Biochemist: The surface this nanobody covers is a mostly helical patch of a metalloprotease, where hydrophobic side chains lie among charged ones. Numbering runs sequentially along each chain, without an antibody scheme.

Target: MRIQVSRTGGFAGIARDGEVETSGRADASEWEALAEAAVGASPGGRPAGVPDGFRYRITVGDRTVDCADPRLTEAQRTLISRVLKEGA

Starting nanobody: EVQLLESGGGEVQPGGSLRLSCAASGFTVGDAPMSWYRQAPGKQREWVSKIYRDGLLLYAESVKGRFTISRDNAKNTLYLQMSSLRAEDTAVYYCATSDGDDTPGGQESRKYWGQGTLVTVKP

Modelled complex:
Amino acid sequence: MRIQVSRTGGFAGIARDGEVETSGRADASEWEALAEAAVGASPGGRPAGVPDGFRYRITVGDRTVDCADPRLTEAQRTLISRVLKEGA
Amino acid sequence: EVQLLESGGGEVQPGGSLRLSCAASGFTVGDAPMSWYRQAPGKQREWVSKIYRDGLLLYAESVKGRFTISRDNAKNTLYLQMSSLRAEDTAVYYCATSDGDDTPGGQESRKYWGQGTLVTVKP
Repeated sequence: MRIQVSRTGGFAGIARDGEVETSGRADASEWEALAEAAVGASPGGRPAGVPDGFRYRITVGDRTVDCADPRLTEAQRTLISRVLKEGA
Repeated sequence: EVQLLESGGGEVQPGGSLRLSCAASGFTVGDAPMSWYRQAPGKQREWVSKIYRDGLLLYAESVKGRFTISRDNAKNTLYLQMSSLRAEDTAVYYCATSDGDDTPGGQESRKYWGQGTLVTVKP
């Protein structure tokens, strides 16, 4: 399962990206359950966001959700943090 | 010192139910994410379910709809309610927590494990 996160916005406007491939990982099922929760909890469409806040696009396989600070589920926040730390 | 002690394992017929308990000490259940794992003979340990501090529940696809993770903060105890049990659910079940970032890929975080409780589903 391919998990991608892009982050845009923030005070400096600097984009960041990360990607994780779960295939062959010992922790694959945990990654996949977290990713499914992150994309299943958001309504479709683009959230409003806040001034100087980050906006995120999460792609899991062929599904994509957009979300933004401060309205992230714990699943979304956790997935974003981990993919951006490990997916360089 | 963190300690975890599982109980409630036993022998059960296919389609049966069991409730596992994990008594915790050295931290407050509810202040850390907690997980269940299982290990069948000759296989690698696999993740089963997780509860996050805010109450978000995750399940492995193989157990979704049959297992329910829960906690009782007053008793400082984690639970796994298992129903519709199958032969492939036979394993030693472990509860686990960590003192750091408990996300996937944080496997090098310090993890605390119980001793395990055996669940046997008769063929």

Structural biologist: Every structure and binding change here is a computational prediction, not an observation. Initially, the binder's framework Trp47 rests on target Ser29, Glu30 and Ala33, with the CDR2 and CDR3 loops alongside. Each mutant is compared with the parent sequence, the best design so far.

Biochemist: Is binding preserved with L58D and P104M?

Structural biologist: No, it's predicted to fall. In the parent sequence, CDR2's Leu58 covers target Ala33 and Leu34, while CDR3's Pro104 meets target Glu30 and Trp31. The mutant cannot be placed reliably. A charge probably suits that hydrophobic spot poorly, but either replacement could be responsible.

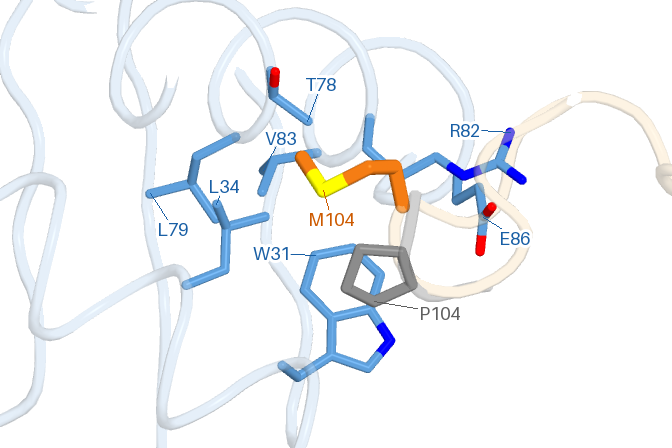
P104M on the parent's pose near target Trp31 and Arg82, with the old side chain gray, the new orange and target residues blue. Throughout, dashed lines are the polar contacts of just the one model drawn; the text counts only contacts that most of the models share.

Biochemist: Do K50R and L58M undermine what the parent sequence does well?

Structural biologist: Yes, predicted binding weakens. CDR2's Lys50 starts with a salt bridge to target Glu30. Arginine keeps the charge and methionine stays hydrophobic, so shape may matter, though the mutant's pose is uncertain.

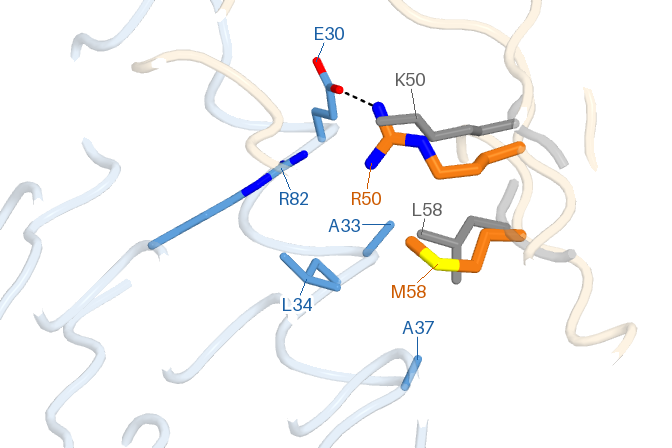
K50R and L58M with target Glu30, Ala33 and Leu34.

Biochemist: How would you categorise R53N with L58W?

Structural biologist: Affinity-reducing, by prediction. CDR2's Arg53 has no stable contact to lose, so I suspect tryptophan's bulk against target Ala33 and Leu34. There is no dependable pose to confirm that.

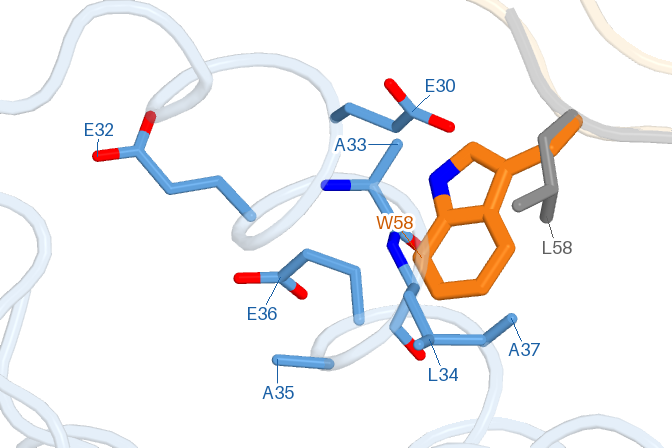
L58W on the parent's pose beside target Ala33, Leu34 and Ala37.

Biochemist: Evaluate T103Q with G105Y: better, worse or equivalent?

Structural biologist: About equivalent in modelled binding. In CDR3, Thr103 leans on target Arg82, and Gly105 grazes target Asp27 and Glu86. The pose shifts and neither new residue finds a lasting partner, suggesting the old contacts contribute little.

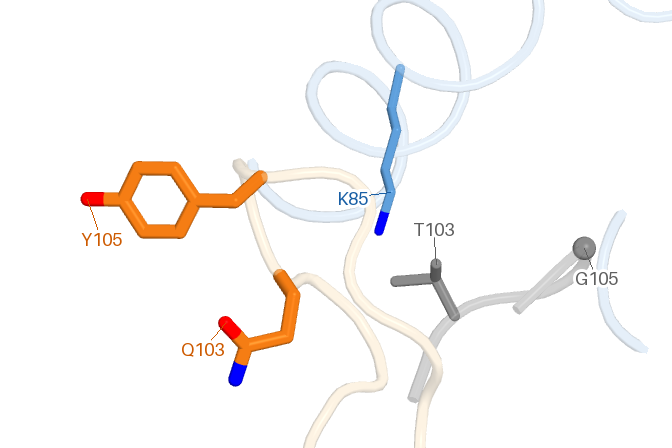
T103Q and G105Y near target Lys85, with the parent overlaid on the new pose.

Biochemist: What's the binding outcome of T103H with G105Q?

Structural biologist: No meaningful change is predicted. Again the binder moves, and neither new side chain engages steadily. Its Arg53 gains a salt bridge and a backbone hydrogen bond to target Glu74, without net benefit.

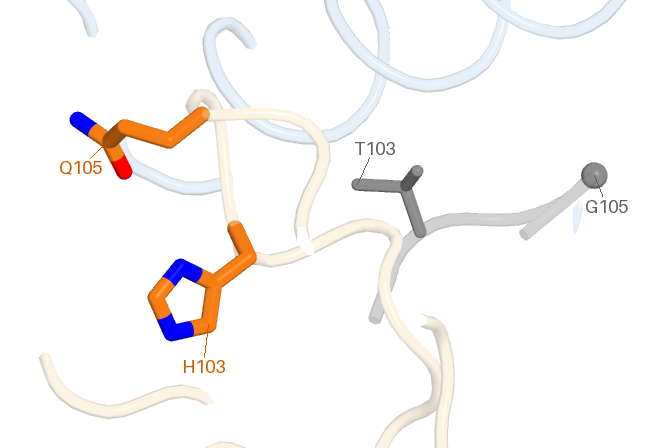
T103H and G105Q, with the parent overlaid on the new pose.

Biochemist: Is binding diminished with L58Y?

Structural biologist: Yes, in the prediction, and no reliable pose emerges. This replacement isolates binder position 58: target Ala33 and Leu34 seem to accommodate leucine better than a larger ring with a polar tip.

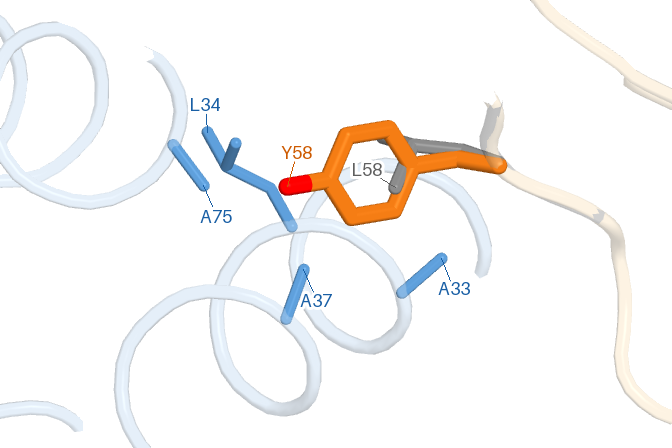
L58Y on the parent's pose beside target Ala33 and Leu34.

Biochemist: Does binding hold up with L56D and D101S?

Structural biologist: No, it's expected to drop. CDR2's Leu56 sits against target Ala75, while CDR3's Asp101 only skims target Arg82 and Lys85. Target Glu74 might repel an aspartate at 56, but the new contacts are unresolved and the replacements inseparable.

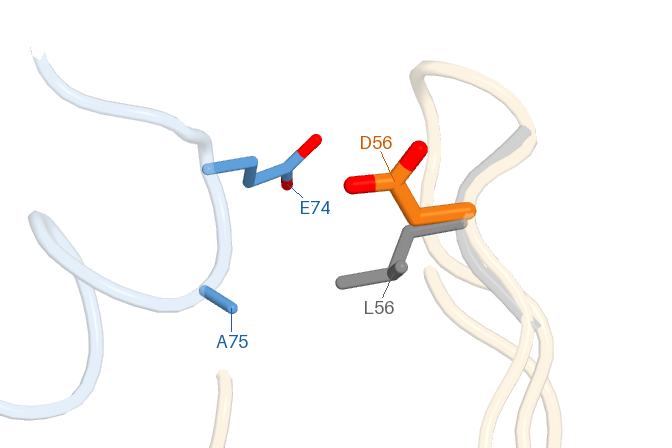
L56D on the parent's pose near target Glu74 and Ala75.

Biochemist: Do P104A and G105V undermine the parent sequence, still our starting design?

Structural biologist: No, they build on its predicted binding, and both carry forward. The pose shifts, and binder Val105 takes over Pro104's packing against target Glu30 and Trp31, also reaching Arg82. Binder Ala104 keeps only glancing contacts. The binder's Gly106 backbone now hydrogen-bonds to target Glu30, and its Thr103 meets target Ser81. Removing proline may free the loop to seat valine's hydrophobic branch, though neither replacement is tested alone.

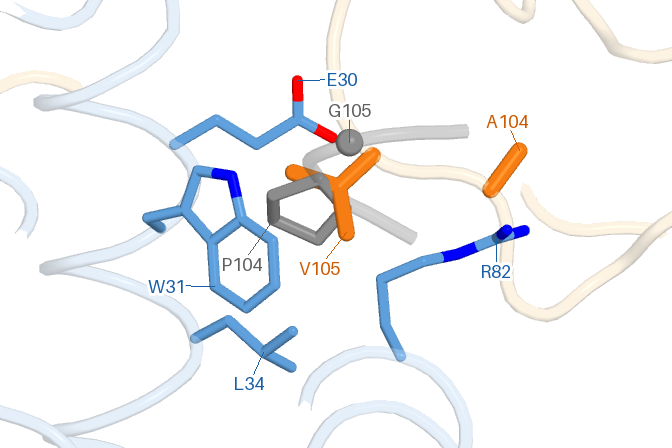
P104A and G105V near target Glu30, Trp31 and Arg82, with the parent overlaid on the new pose.

Biochemist: Are Y59F and V105T together affinity-enhancing, reducing or neutral?

Structural biologist: Affinity-reducing, as computed. CDR2's residue 59 brushes target Ala33 either way. Binder Thr105 loses valine's packing, while Leu56 leaves target Ala75 and Thr103 stops packing against target Thr78 and Ser81. Threonine resembles valine in shape, so its hydroxyl is the likelier cause.

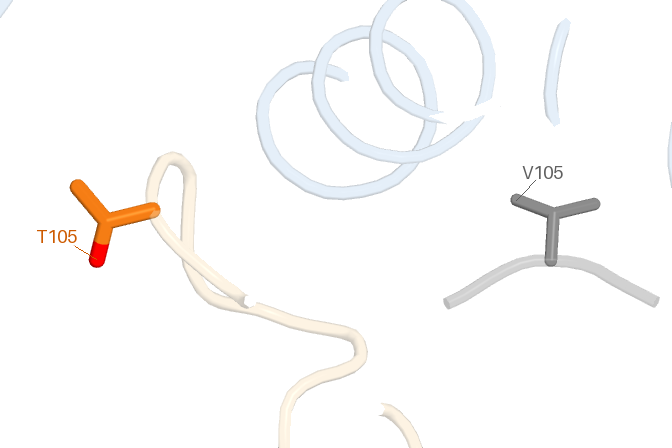
V105T, with the parent overlaid on the new pose.

Biochemist: Do L58P and D102S make a better, worse or equivalent binder?

Structural biologist: A far worse one, by prediction, with no trustworthy pose. They remove Leu58's side chain from target Ala33 and Leu34, and the charge with which CDR3's Asp102 pairs with target Arg77, despite nearby Glu74. Proline may also distort the backbone.

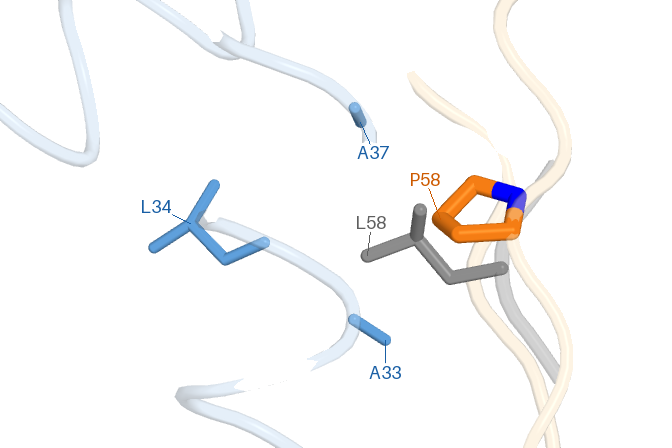
L58P beside target Ala33, Leu34 and Ala37.

Biochemist: What comes of T103Y?

Structural biologist: A reduction in predicted binding. Binder Thr103 lies against target Thr78 and Ser81, its backbone hydrogen-bonded to Arg82. Tyrosine instead hydrogen-bonds to target Glu74 and Arg77 and rests on Arg77 and Thr78. Binder Leu56 gains contact with Glu74, but binder Tyr52 loses it, and framework Tyr37 loses its hydrogen bond to target Glu30. Here the ring seems to cost more than it adds.

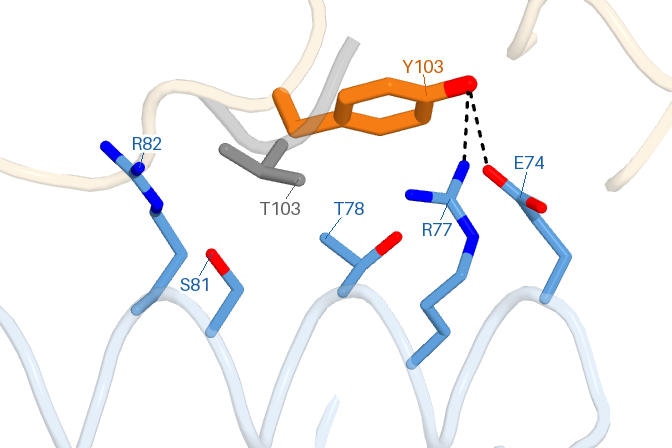
T103Y among target Glu74, Arg77, Thr78, Ser81 and Arg82.

Biochemist: Do T103L and V105M diminish binding?

Structural biologist: Yes, modelled binding declines. The pose shifts, and both positions lose their hold on the target. The binder's Tyr52 and Asp54 lose interactions with target Glu74, although its Asp101 reaches target Arg82. Hydrophobicity alone appears insufficient.

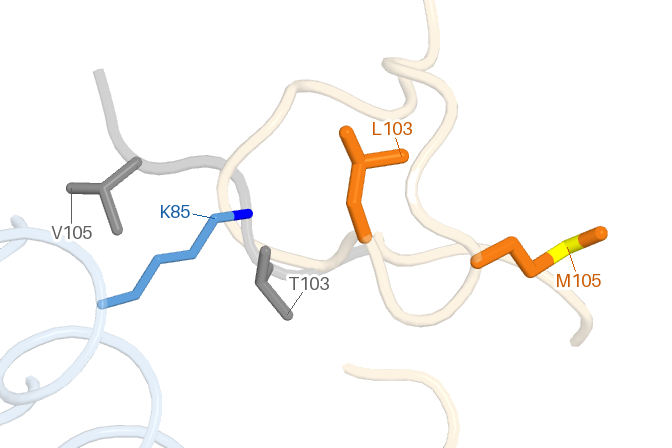
T103L and V105M near target Lys85, with the parent overlaid on the new pose.

Biochemist: Is binding preserved with K50N?

Structural biologist: Preserved and greatly improved, the prediction says, so this becomes the parent sequence. The salt bridge to target Glu30 becomes a hydrogen bond, and binder Tyr52 loses contact with target Thr78. Those contacts don't explain so large a gain. Perhaps a short, neutral amide is easier to bury than lysine.

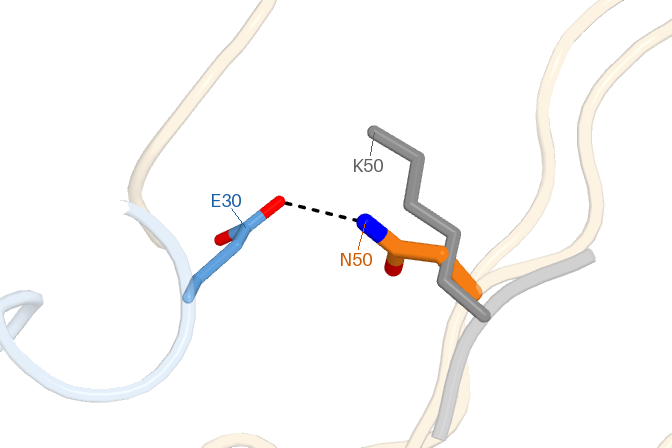
K50N beside target Glu30.

Biochemist: Do Y52V and D102N undermine that parent sequence?

Structural biologist: Yes, predicted binding falls sharply. Val52 in CDR2 still meets target Glu74, but the backbones of binder Arg53 and Asp54 lose their hydrogen bonds to it. Neutral Asn102 also forfeits the salt bridge to target Arg77. Either loss could matter.

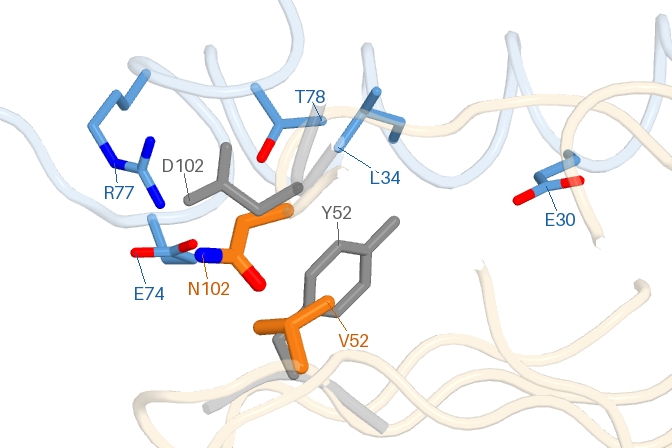
Y52V and D102N with target Glu74, Arg77 and Thr78.

Biochemist: Which category does Y52F fall into?

Structural biologist: Affinity-reducing, as modelled. Phenylalanine keeps contact with target Glu74 and adds Leu34 and Thr78, while binder Leu56 leaves target Ala37. The contacts give no clear explanation, though tyrosine's hydroxyl may help position the ring.

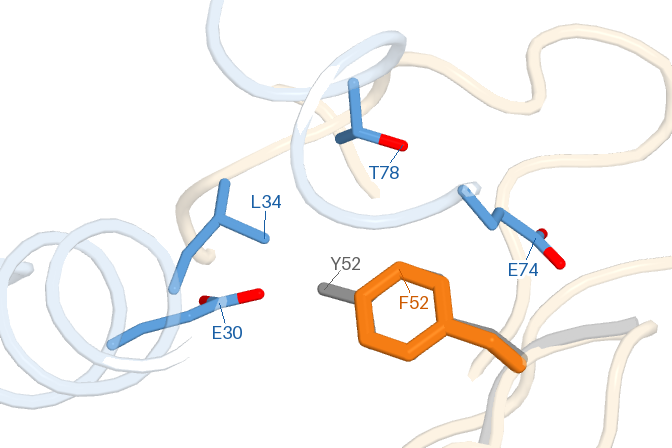
Y52F among target Leu34, Glu74 and Thr78.

Biochemist: Evaluate L56T with T103Y: better, worse or equivalent?

Structural biologist: A better predicted binder, and both replacements stay. Binder Leu56 contacts target Ala37 and Ala75, whereas Thr56 just brushes Ala75. Binder Thr103 meets only target Ser81, whereas Tyr103 spreads across Arg77, Thr78, Ser81 and Arg82, with a backbone hydrogen bond to Arg82. Binder Tyr52 regains target Thr78. The backbone bonds from binder Arg53 and Asp54 to target Glu74 give way to one from Asp54 to Glu74's backbone. Since T103Y alone fares worse in the earlier parent sequence, its value probably depends on Asn50, Thr56 or both.

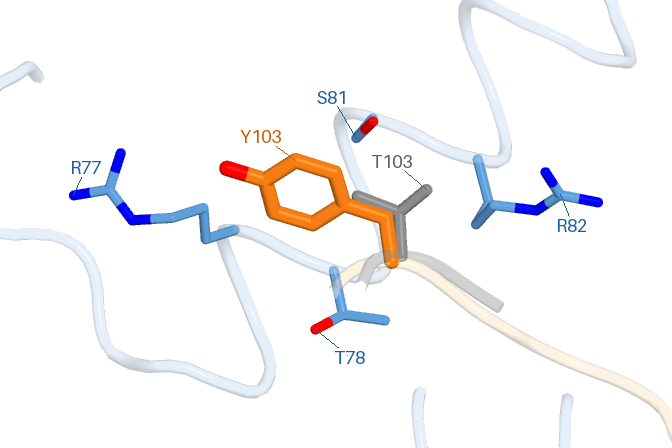
T103Y against target Arg77, Thr78, Ser81 and Arg82.

Biochemist: Which design ranks highest overall?

Structural biologist: The one carrying K50N, L56T, T103Y, P104A and G105V. It is predicted to bind far better than the start, with a confidently modelled interface.

Final sequence: EVQLLESGGGEVQPGGSLRLSCAASGFTVGDAPMSWYRQAPGKQREWVSNIYRDGTLLYAESVKGRFTISRDNAKNTLYLQMSSLRAEDTAVYYCATSDGDDYAVGQESRKYWGQGTLVTVKP

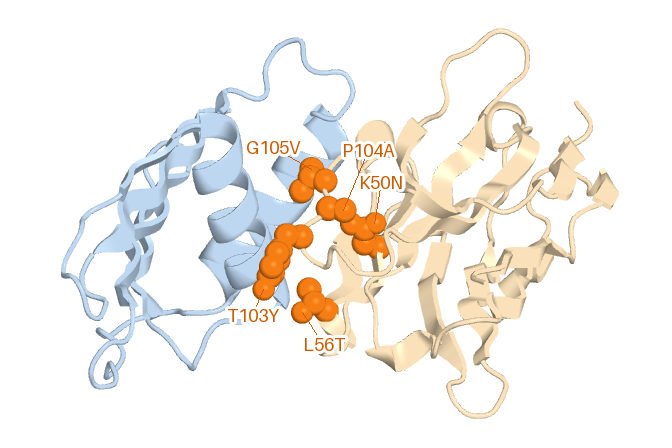
The final complex, with the target pale blue, the binder pale orange and side chains that differ from the start as orange spheres.

Biochemist: So what does this target want from a binder?

Structural biologist: The predictions favor surrounding target Glu30 with polar partners: hydrogen bonds from binder Tyr37, Asn50 and the Gly106 backbone, plus a salt bridge from Arg110. Alongside binder Trp47, they favor compact hydrophobic side chains, with Leu58 on target Ala33 and Leu34, and Val105, preceded by alanine, on target Trp31. Binder Tyr52, Arg53 and Asp54 hold target Glu74, while binder Tyr103 covers the helix from Arg77 to Arg82 when accompanied by Asn50 and Thr56.

On the binder, they argue against tyrosine at 58 and phenylalanine at 52. Other replacements of Leu58, removal of Asp102's charge, aspartate at 56, and threonine or methionine at 105 also look best avoided, although that evidence comes only from paired replacements.